# Nanobody designs against a Type IV pilus biogenesis protein

The target is a Type IV pilus biogenesis protein from Rhodobacterales, possibly one domain of it.

Target sequence: MATPEATPDNVAALATQQIPPQGHDPVLIGTFGPDTDARALLRLPSGRIERVASGDRLAGMQITAIAPGLLHAIRRGQSVTLTIPGE

Starting nanobody, the first parent, numbered sequentially along the chain: DVQLVESGGGLVNPGGSLRLSCAASGRTFSENNFGWFRQAPGKEREFVVAIVVEDITIDAVSLEGRFTISRDNAKNTVYLQINSLRPEDTAVYYCASPKVLKAKSFDRVPSYDYWGQGTLVTVSS

Every structure here, and every verdict on a mutation, is computed from a modelled complex; nothing has been measured.

## 1. I56F

Q: In CDR2, the parent's I56 sits against the target's L41 and I49. I56F swaps this branched aliphatic side chain for a flat aromatic ring. What happens to predicted binding?

A: It is reduced, so the parent stands. F56 still reaches L41 and I49 and adds R51, while K104 in CDR3 loses its contact with the target's I84. More contact at position 56 doesn't pay here, perhaps because the larger ring fits less easily among the same neighbours.

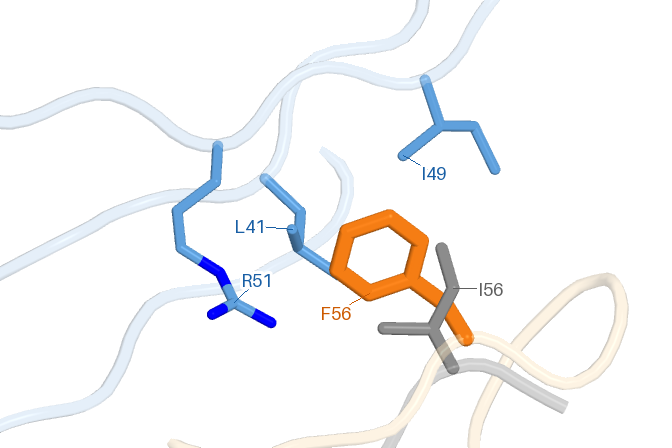
I56F in close-up, with the old side chain in gray, the new one in orange and the target's L41, I49 and R51 in blue. In every panel, a dashed line is a polar contact in that particular model; only those that persist from model to model count as bonds in the text.

## 2. I58N/K104A

Q: This design changes both loops. I58 in CDR2 lies against the target's F32. K104 in CDR3 touches I84, and its backbone hydrogen-bonds to T31. What should I58N and K104A do together?

A: The pair is predicted to be highly damaging, and the parent is kept. The model no longer places the binder with confidence, so no new contacts can be read. Asparagine is a polar replacement beside a phenylalanine, and alanine removes a long, charged side chain; either loss may matter, and the design can't separate them.

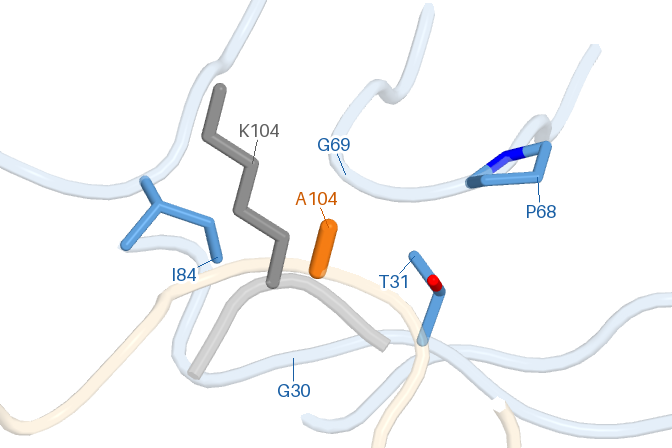
K104A laid onto the earlier design's pose, near the target's G30, T31, P68, G69 and I84.

## 3. I58F/S105N

Q: I58 is again the residue facing the target's F32, and S105 in CDR3 hydrogen-bonds to T31. I58F adds an aromatic ring; S105N keeps a polar side chain but makes it larger. Does the combination help or hurt?

A: It is expected to hurt badly, and the parent remains. Again the model gives no trustworthy placement, so the fate of both contacts is unknown. Both new side chains are bulkier than the old ones, which may be a problem, but neither mutation can be blamed alone.

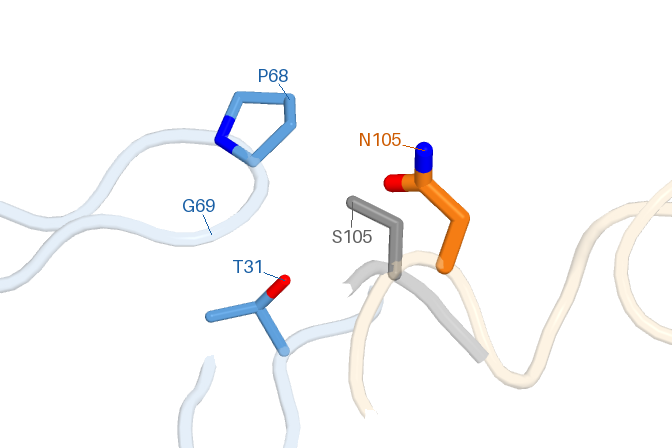
S105N in close-up, with the target's T31, P68 and G69.

## 4. L101F

Q: L101 belongs to CDR3 but makes no lasting contact with the target. Can L101F, with its aromatic ring, find one?

A: No: F101 makes no lasting contact either, and predicted binding is unchanged. The parent is not replaced. Since neither side chain engages the target, a neutral result is unsurprising.

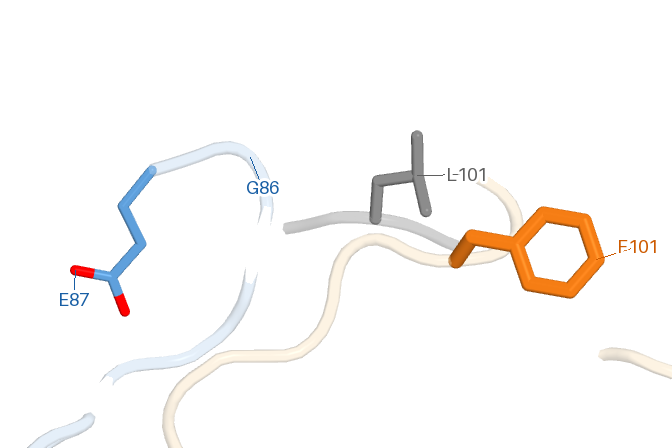
L101F in close-up, with the target's G86 and E87.

## 5. L101M

Q: The same CDR3 position, still without a stable partner on the target, now receives a flexible, unbranched side chain through L101M. Does flexibility change the picture?

A: L101M is predicted to be tolerated, with no real gain or loss, and the parent stays. M101 also lacks a lasting target contact. Like phenylalanine, methionine is hydrophobic, so the swap probably changes little of consequence.

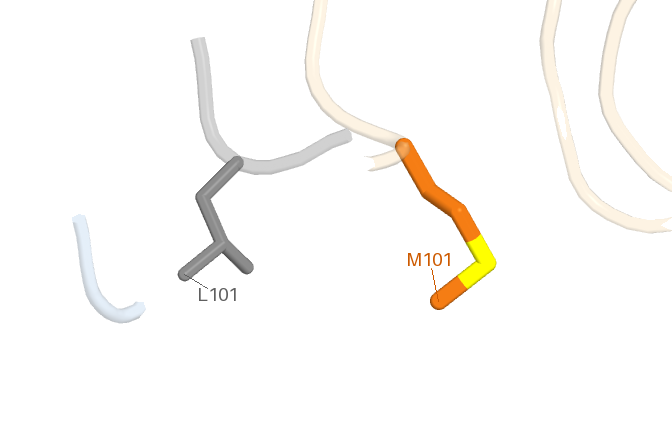
L101M in close-up, with the old binder laid onto the new pose and no target residue near enough to be drawn.

## 6. V52R/L101R

Q: V52 in CDR2 only grazes the target's L41, and L101 in CDR3 has no stable target contact. V52R and L101R put a long, positively charged side chain at both places. How does the design fare?

A: It is a far poorer predicted binder than the parent, which is retained. No dependable placement emerges, so there are no new contacts to interpret. Charge brought close to the hydrophobic L41 is a plausible difficulty, but the two arginines arrive together and their effects can't be divided.

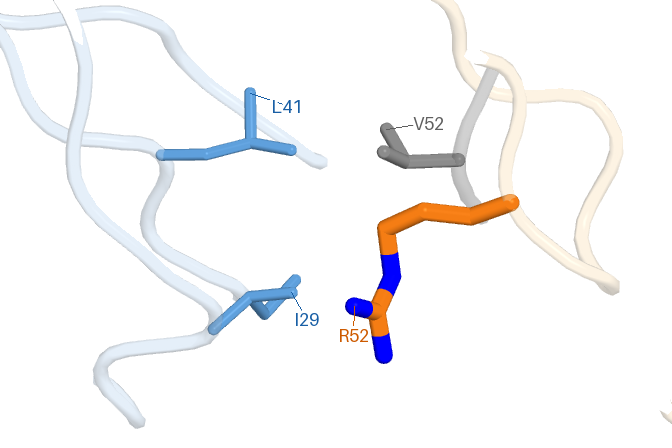
V52R in close-up, with the target's I29 and L41.

## 7. F106P

Q: F106 in CDR3 has a broad role: its ring lies against the target's I29, G30, F32 and L41, and its backbone pairs with that of T31. What does F106P do?

A: It comes out far behind in the prediction, and the parent holds its place. The binder is no longer confidently placed. Proline lacks the aromatic ring and also the backbone NH of other residues, so both roles of F106 are likely to suffer.

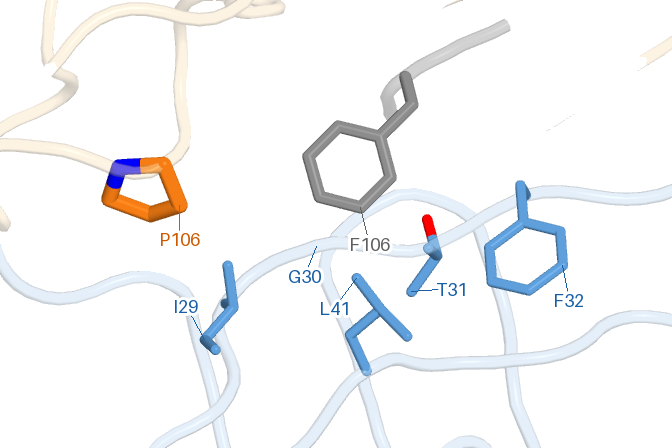
F106P laid onto the earlier design's pose, with the target's I29, G30, T31, F32 and L41.

## 8. L101R/F106L

Q: Here F106L keeps a hydrophobic side chain where the ring touched the target's I29, G30, F32 and L41, while L101R adds charge at a position without a stable target contact. Is this gentler pair tolerated?

A: Not quite: predicted binding is reduced, and the parent continues. L106 keeps its backbone bond to T31, but its side chain holds only G30. R101 finds no stable partner. Around them, V53 and E54 lose I49, while I58 gains L41 and K104 trades I84 for G69. The smaller side chain at 106 may cover less of the target, though L101R could also contribute.

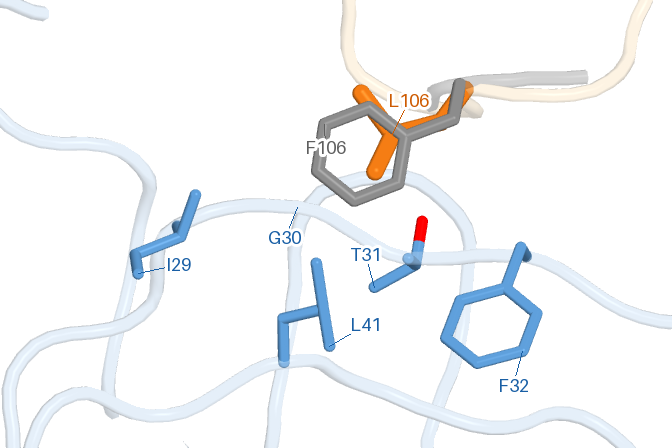
F106L in close-up, with the target's I29, G30, T31, F32 and L41.

## 9. S105Y

Q: S105 is a small CDR3 residue with a hydrogen bond to the target's T31. What follows when S105Y installs a large aromatic side chain?

A: The mutation is predicted to be severely damaging, and the parent stays in place. Y105 lies against P68 and G69, but the bond from S105 to T31 disappears, as does one of the backbone bonds from K104 to T31. The likely problem is size: the new contacts come with disruption of the neighbouring ones.

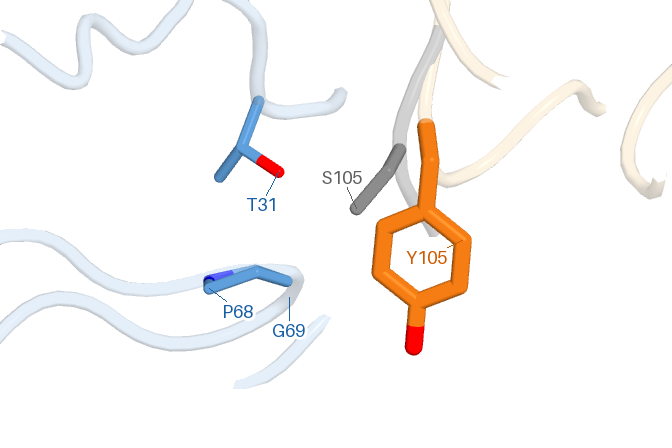
S105Y in close-up, with the target's T31, P68 and G69.

## 10. R108F

Q: Near the end of the CDR3 contact region, R108 forms a salt bridge with the target's D35. R108F replaces positive charge with an aromatic ring. Is that a fair exchange?

A: Predicted binding falls sharply, and the parent is unchanged. F108 makes no stable target contact. An uncharged ring can't replace an attraction to the acidic D35, which probably accounts for some of the loss.

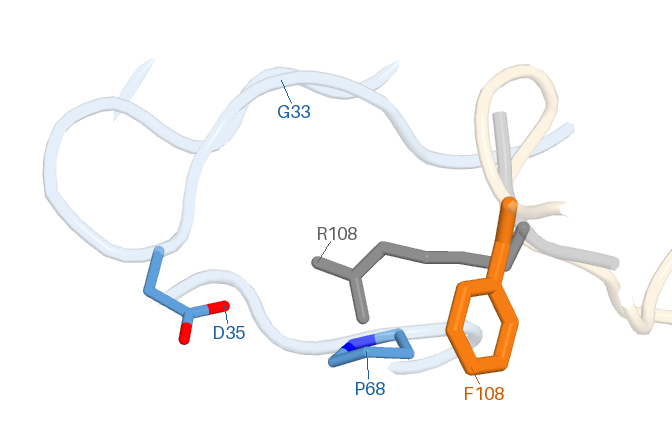
R108F in close-up, with the target's G33, D35 and P68.

## 11. V53A

Q: V53 in CDR2 rests against the target's I29 and I49. V53A keeps the position hydrophobic but trims it. Is the smaller side chain enough?

A: The alanine design is a poorer predicted binder, and the parent stands. A53 only brushes I49. Nearby, E54 loses both its salt bridge with R43 and its contact with I49, and K104 loses I84, although V52 gains L41. Alanine probably offers too little hydrophobic surface here.

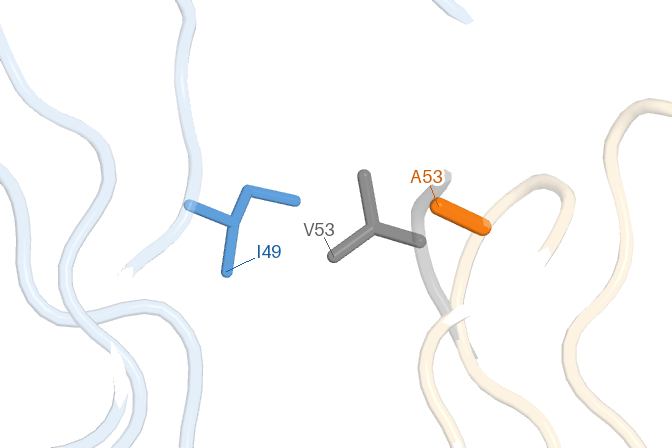
V53A in close-up, with the old binder laid onto the new pose and the target's I49.

## 12. T57N/F106L

Q: The backbone of T57 in CDR2 hydrogen-bonds to the target's R51, and F106 is the broad aromatic contact of CDR3. What if T57N and F106L are made together?

A: Predicted binding is about level with the parent, which is kept. N57 retains the backbone bond to R51. L106 keeps its bond to T31 and touches G30, T31 and F32. V53 loses I49, and K104 and S105 lose bonds to T31, but A103 gains a backbone bond to T31 and contact with I84, and I58 gains L41. These gains may offset the losses; whether T57N compensates for F106L is unresolved.

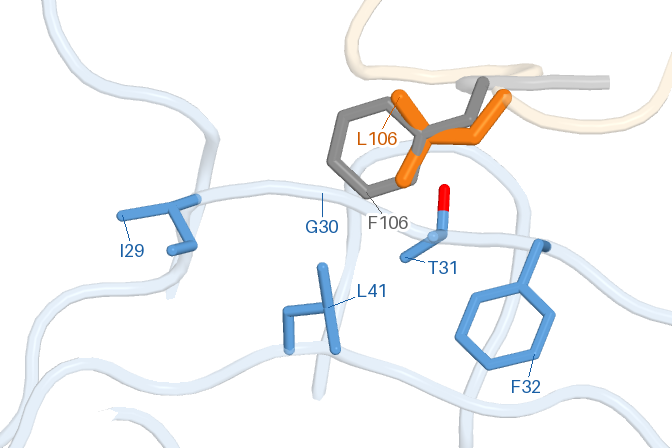
F106L in close-up, with the target's I29, G30, T31, F32 and L41.

## 13. E54Q/I56W

Q: E54 in CDR2 forms a salt bridge with the target's R43 and touches I49; I56 lies against L41 and I49. E54Q removes the charge, and I56W brings a large aromatic side chain. Where does this leave the design?

A: Behind the parent in the prediction, so the parent remains. The binder shifts on the target. Q54 bonds to the backbone of G47 and still touches I49; W56 meets L41, I49 and R51. Meanwhile V53 loses I29 and T57 loses its bond to R51. Lost charge at 54 and added bulk at 56 are both plausible causes.

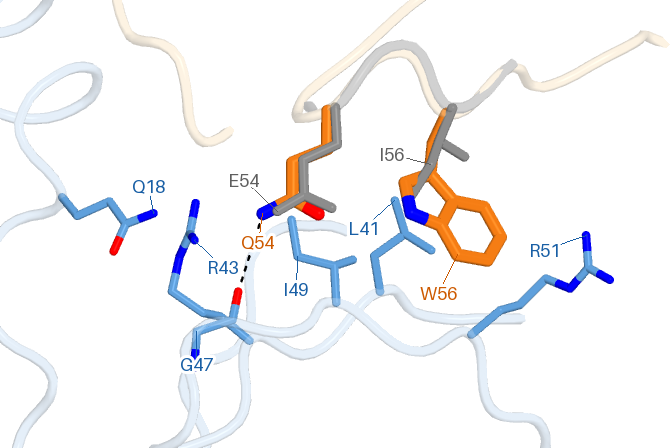
E54Q and I56W, with the old binder laid onto the new pose and the target's Q18, L41, R43, G47, I49 and R51.

## 14. A103M

Q: A103 in CDR3 only skims the target's I29, G30 and I84. A103M makes the side chain longer while keeping it hydrophobic. Does it matter?

A: A103M is predicted to be advantageous, and it is carried forward into a new parent. Curiously, M103 touches the target as lightly as alanine did. The changes are next door: K102 gains I84, while K104 exchanges I84 for G69. The contacts don't fully explain the gain.

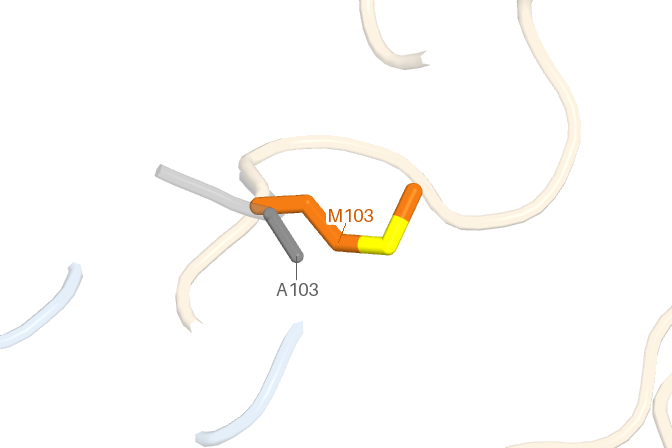
A103M in close-up, with no target residue near enough to be drawn.

## 15. S105T/R108K

Q: With M103 in the parent, S105 still bonds to the target's T31 and R108 still pairs with D35. S105T adds a methyl group, and R108K keeps the positive charge on a different side chain. How do they fare together?

A: The design is a better predicted binder, and both mutations join A103M in the new parent. T105 now rests against P68 instead of bonding to T31, and K108 merely grazes G33, without the salt bridge to D35. Threonine's extra methyl may suit P68, but the mutations aren't tested separately.

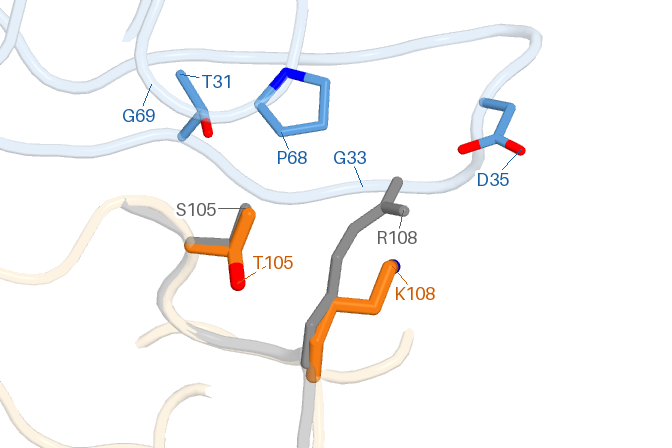
S105T and R108K in close-up, with the target's T31, G33, D35, P68 and G69.

## 16. K104R

Q: In this parent, the backbone of K104 bonds to the target's T31 and G69, and the residue also touches G69. K104R retains the charge on a larger head group. Can it add anything?

A: It adds contacts but no predicted advantage: the two designs are about equal, and the parent keeps lysine. R104 preserves the backbone bonds, hydrogen-bonds to the backbone of P68 and forms a salt bridge with E87. Keeping the positive charge may explain the tolerance; why the extra bonds bring no gain is unclear.

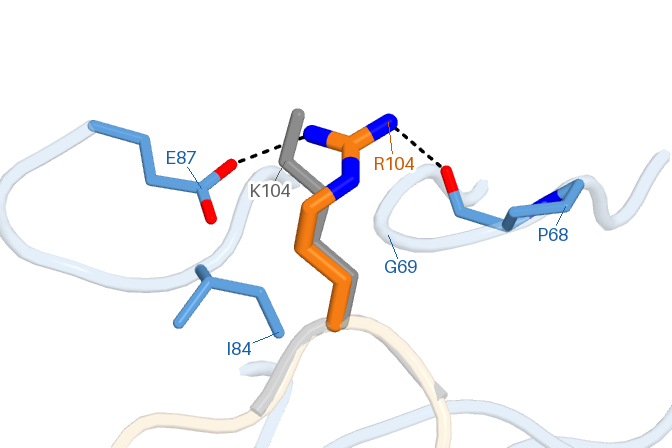
K104R in close-up, with the target's P68, G69, I84 and E87.

## 17. I56L/F106V

Q: I56 sits against the target's L41 and I49, and F106 covers I29, G30, F32 and L41. I56L and F106V keep both positions hydrophobic while changing their shape. Is hydrophobic character sufficient?

A: Evidently not in this pairing, which is expected to hurt greatly; the parent stays. L56 only skims L41, I49 and R51, and V106 keeps G30 and the backbone bond to T31. V53 loses I29, E54 loses I49 and K102 loses its bond to P85, despite new contacts from I58, K102 and M103. Valine's smaller size probably costs coverage, but I56L may share the blame.

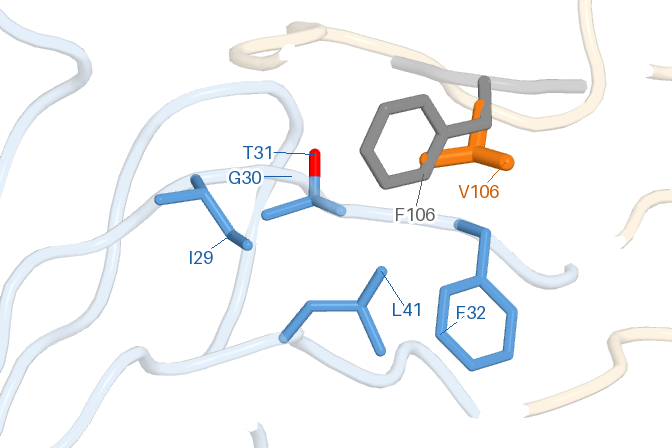
F106V in close-up, with the target's I29, G30, T31, F32 and L41.

## 18. D107Y

Q: D107 in CDR3 touches the target's F32, and its side chain hydrogen-bonds to the backbone of G33. What does D107Y do to this small acidic residue's role?

A: The tyrosine design is a much poorer predicted binder, and the parent is retained. The model offers no reliable placement to read contacts from. Tyrosine is far larger and lacks aspartate's negative charge, so it is probably a poor substitute.

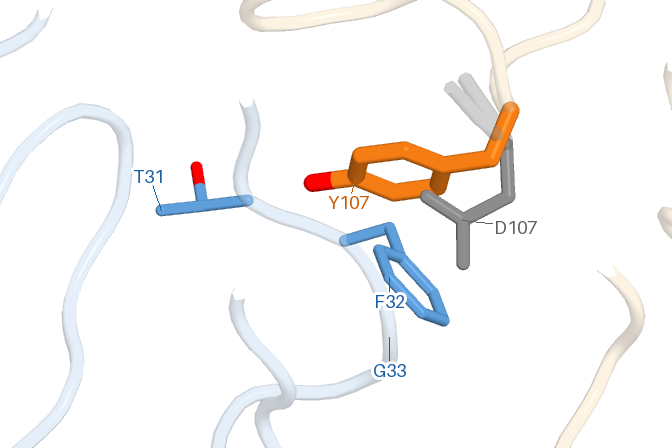
D107Y in close-up, with the target's T31, F32 and G33.

## 19. T105V

Q: T105, now part of the parent, rests against the target's P68. T105V is close in size but replaces the hydroxyl with a methyl group. Is the polar group needed?

A: The prediction suggests it is useful: binding is reduced, and threonine stays. V105 still touches P68, but K102 loses its bond to the backbone of P85 and K104 swaps G69 for I84. Losing the hydroxyl is the plain chemical difference, though how it leads to these changes isn't evident.

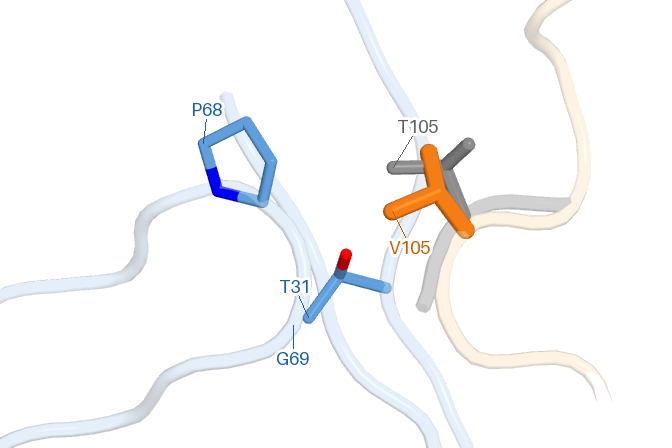
T105V in close-up, with the target's T31, P68 and G69.

## The final design

The overall best is the parent carrying A103M/S105T/R108K, a better predicted binder than the starting nanobody.

Final sequence: DVQLVESGGGLVNPGGSLRLSCAASGRTFSENNFGWFRQAPGKEREFVVAIVVEDITIDAVSLEGRFTISRDNAKNTVYLQINSLRPEDTAVYYCASPKVLKMKTFDKVPSYDYWGQGTLVTVSS

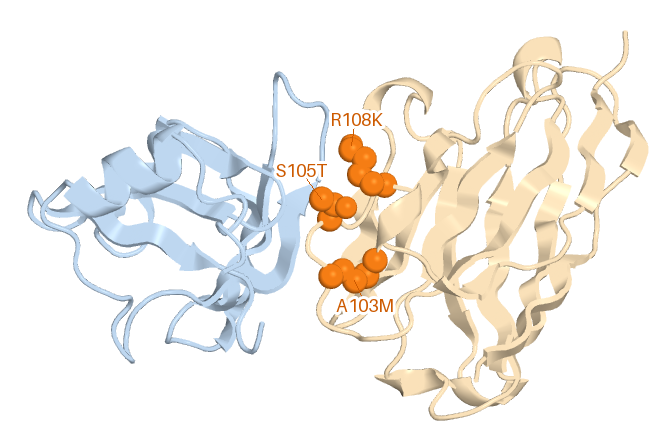
The whole final complex, with the target in pale blue, the binder in pale orange and the side chains that differ from the start as orange spheres.

## What this target wants from a binder

The predictions favor a hydrophobic CDR2 patch against the target's I29, F32, L41 and I49. Valine at 53 is preferred to alanine, and isoleucine at 56 to phenylalanine. Tryptophan and leucine at 56 also appear in poorer designs, but only alongside other mutations. Isoleucine at 58 is the safe choice, since both alternatives come in damaging pairs. E54 offers a charge partner for R43, though its value isn't isolated.

In CDR3, F106 is the broad hydrophobic anchor. Proline there is strongly disfavored; leucine gives mixed results in pairs, and valine appears in a much poorer one. D107 should stay small and acidic rather than become tyrosine. At 104, lysine and arginine perform alike, which favors a long, positively charged side chain. At 105, a small residue with a hydroxyl is favored: tyrosine is strongly disfavored, and threonine beats valine. Position 108 favors positive charge over phenylalanine, although the successful lysine doesn't keep the salt bridge to D35.

Methionine at 103 is favored despite its light contact, while 101 accepts leucine, phenylalanine or methionine equally. Arginine at 101 appears only in poorer pairs. Overall, the predictions advise against bulk at 105 and 107, lost hydrophobic surface at 53, and judging a mutation by its number of new contacts alone.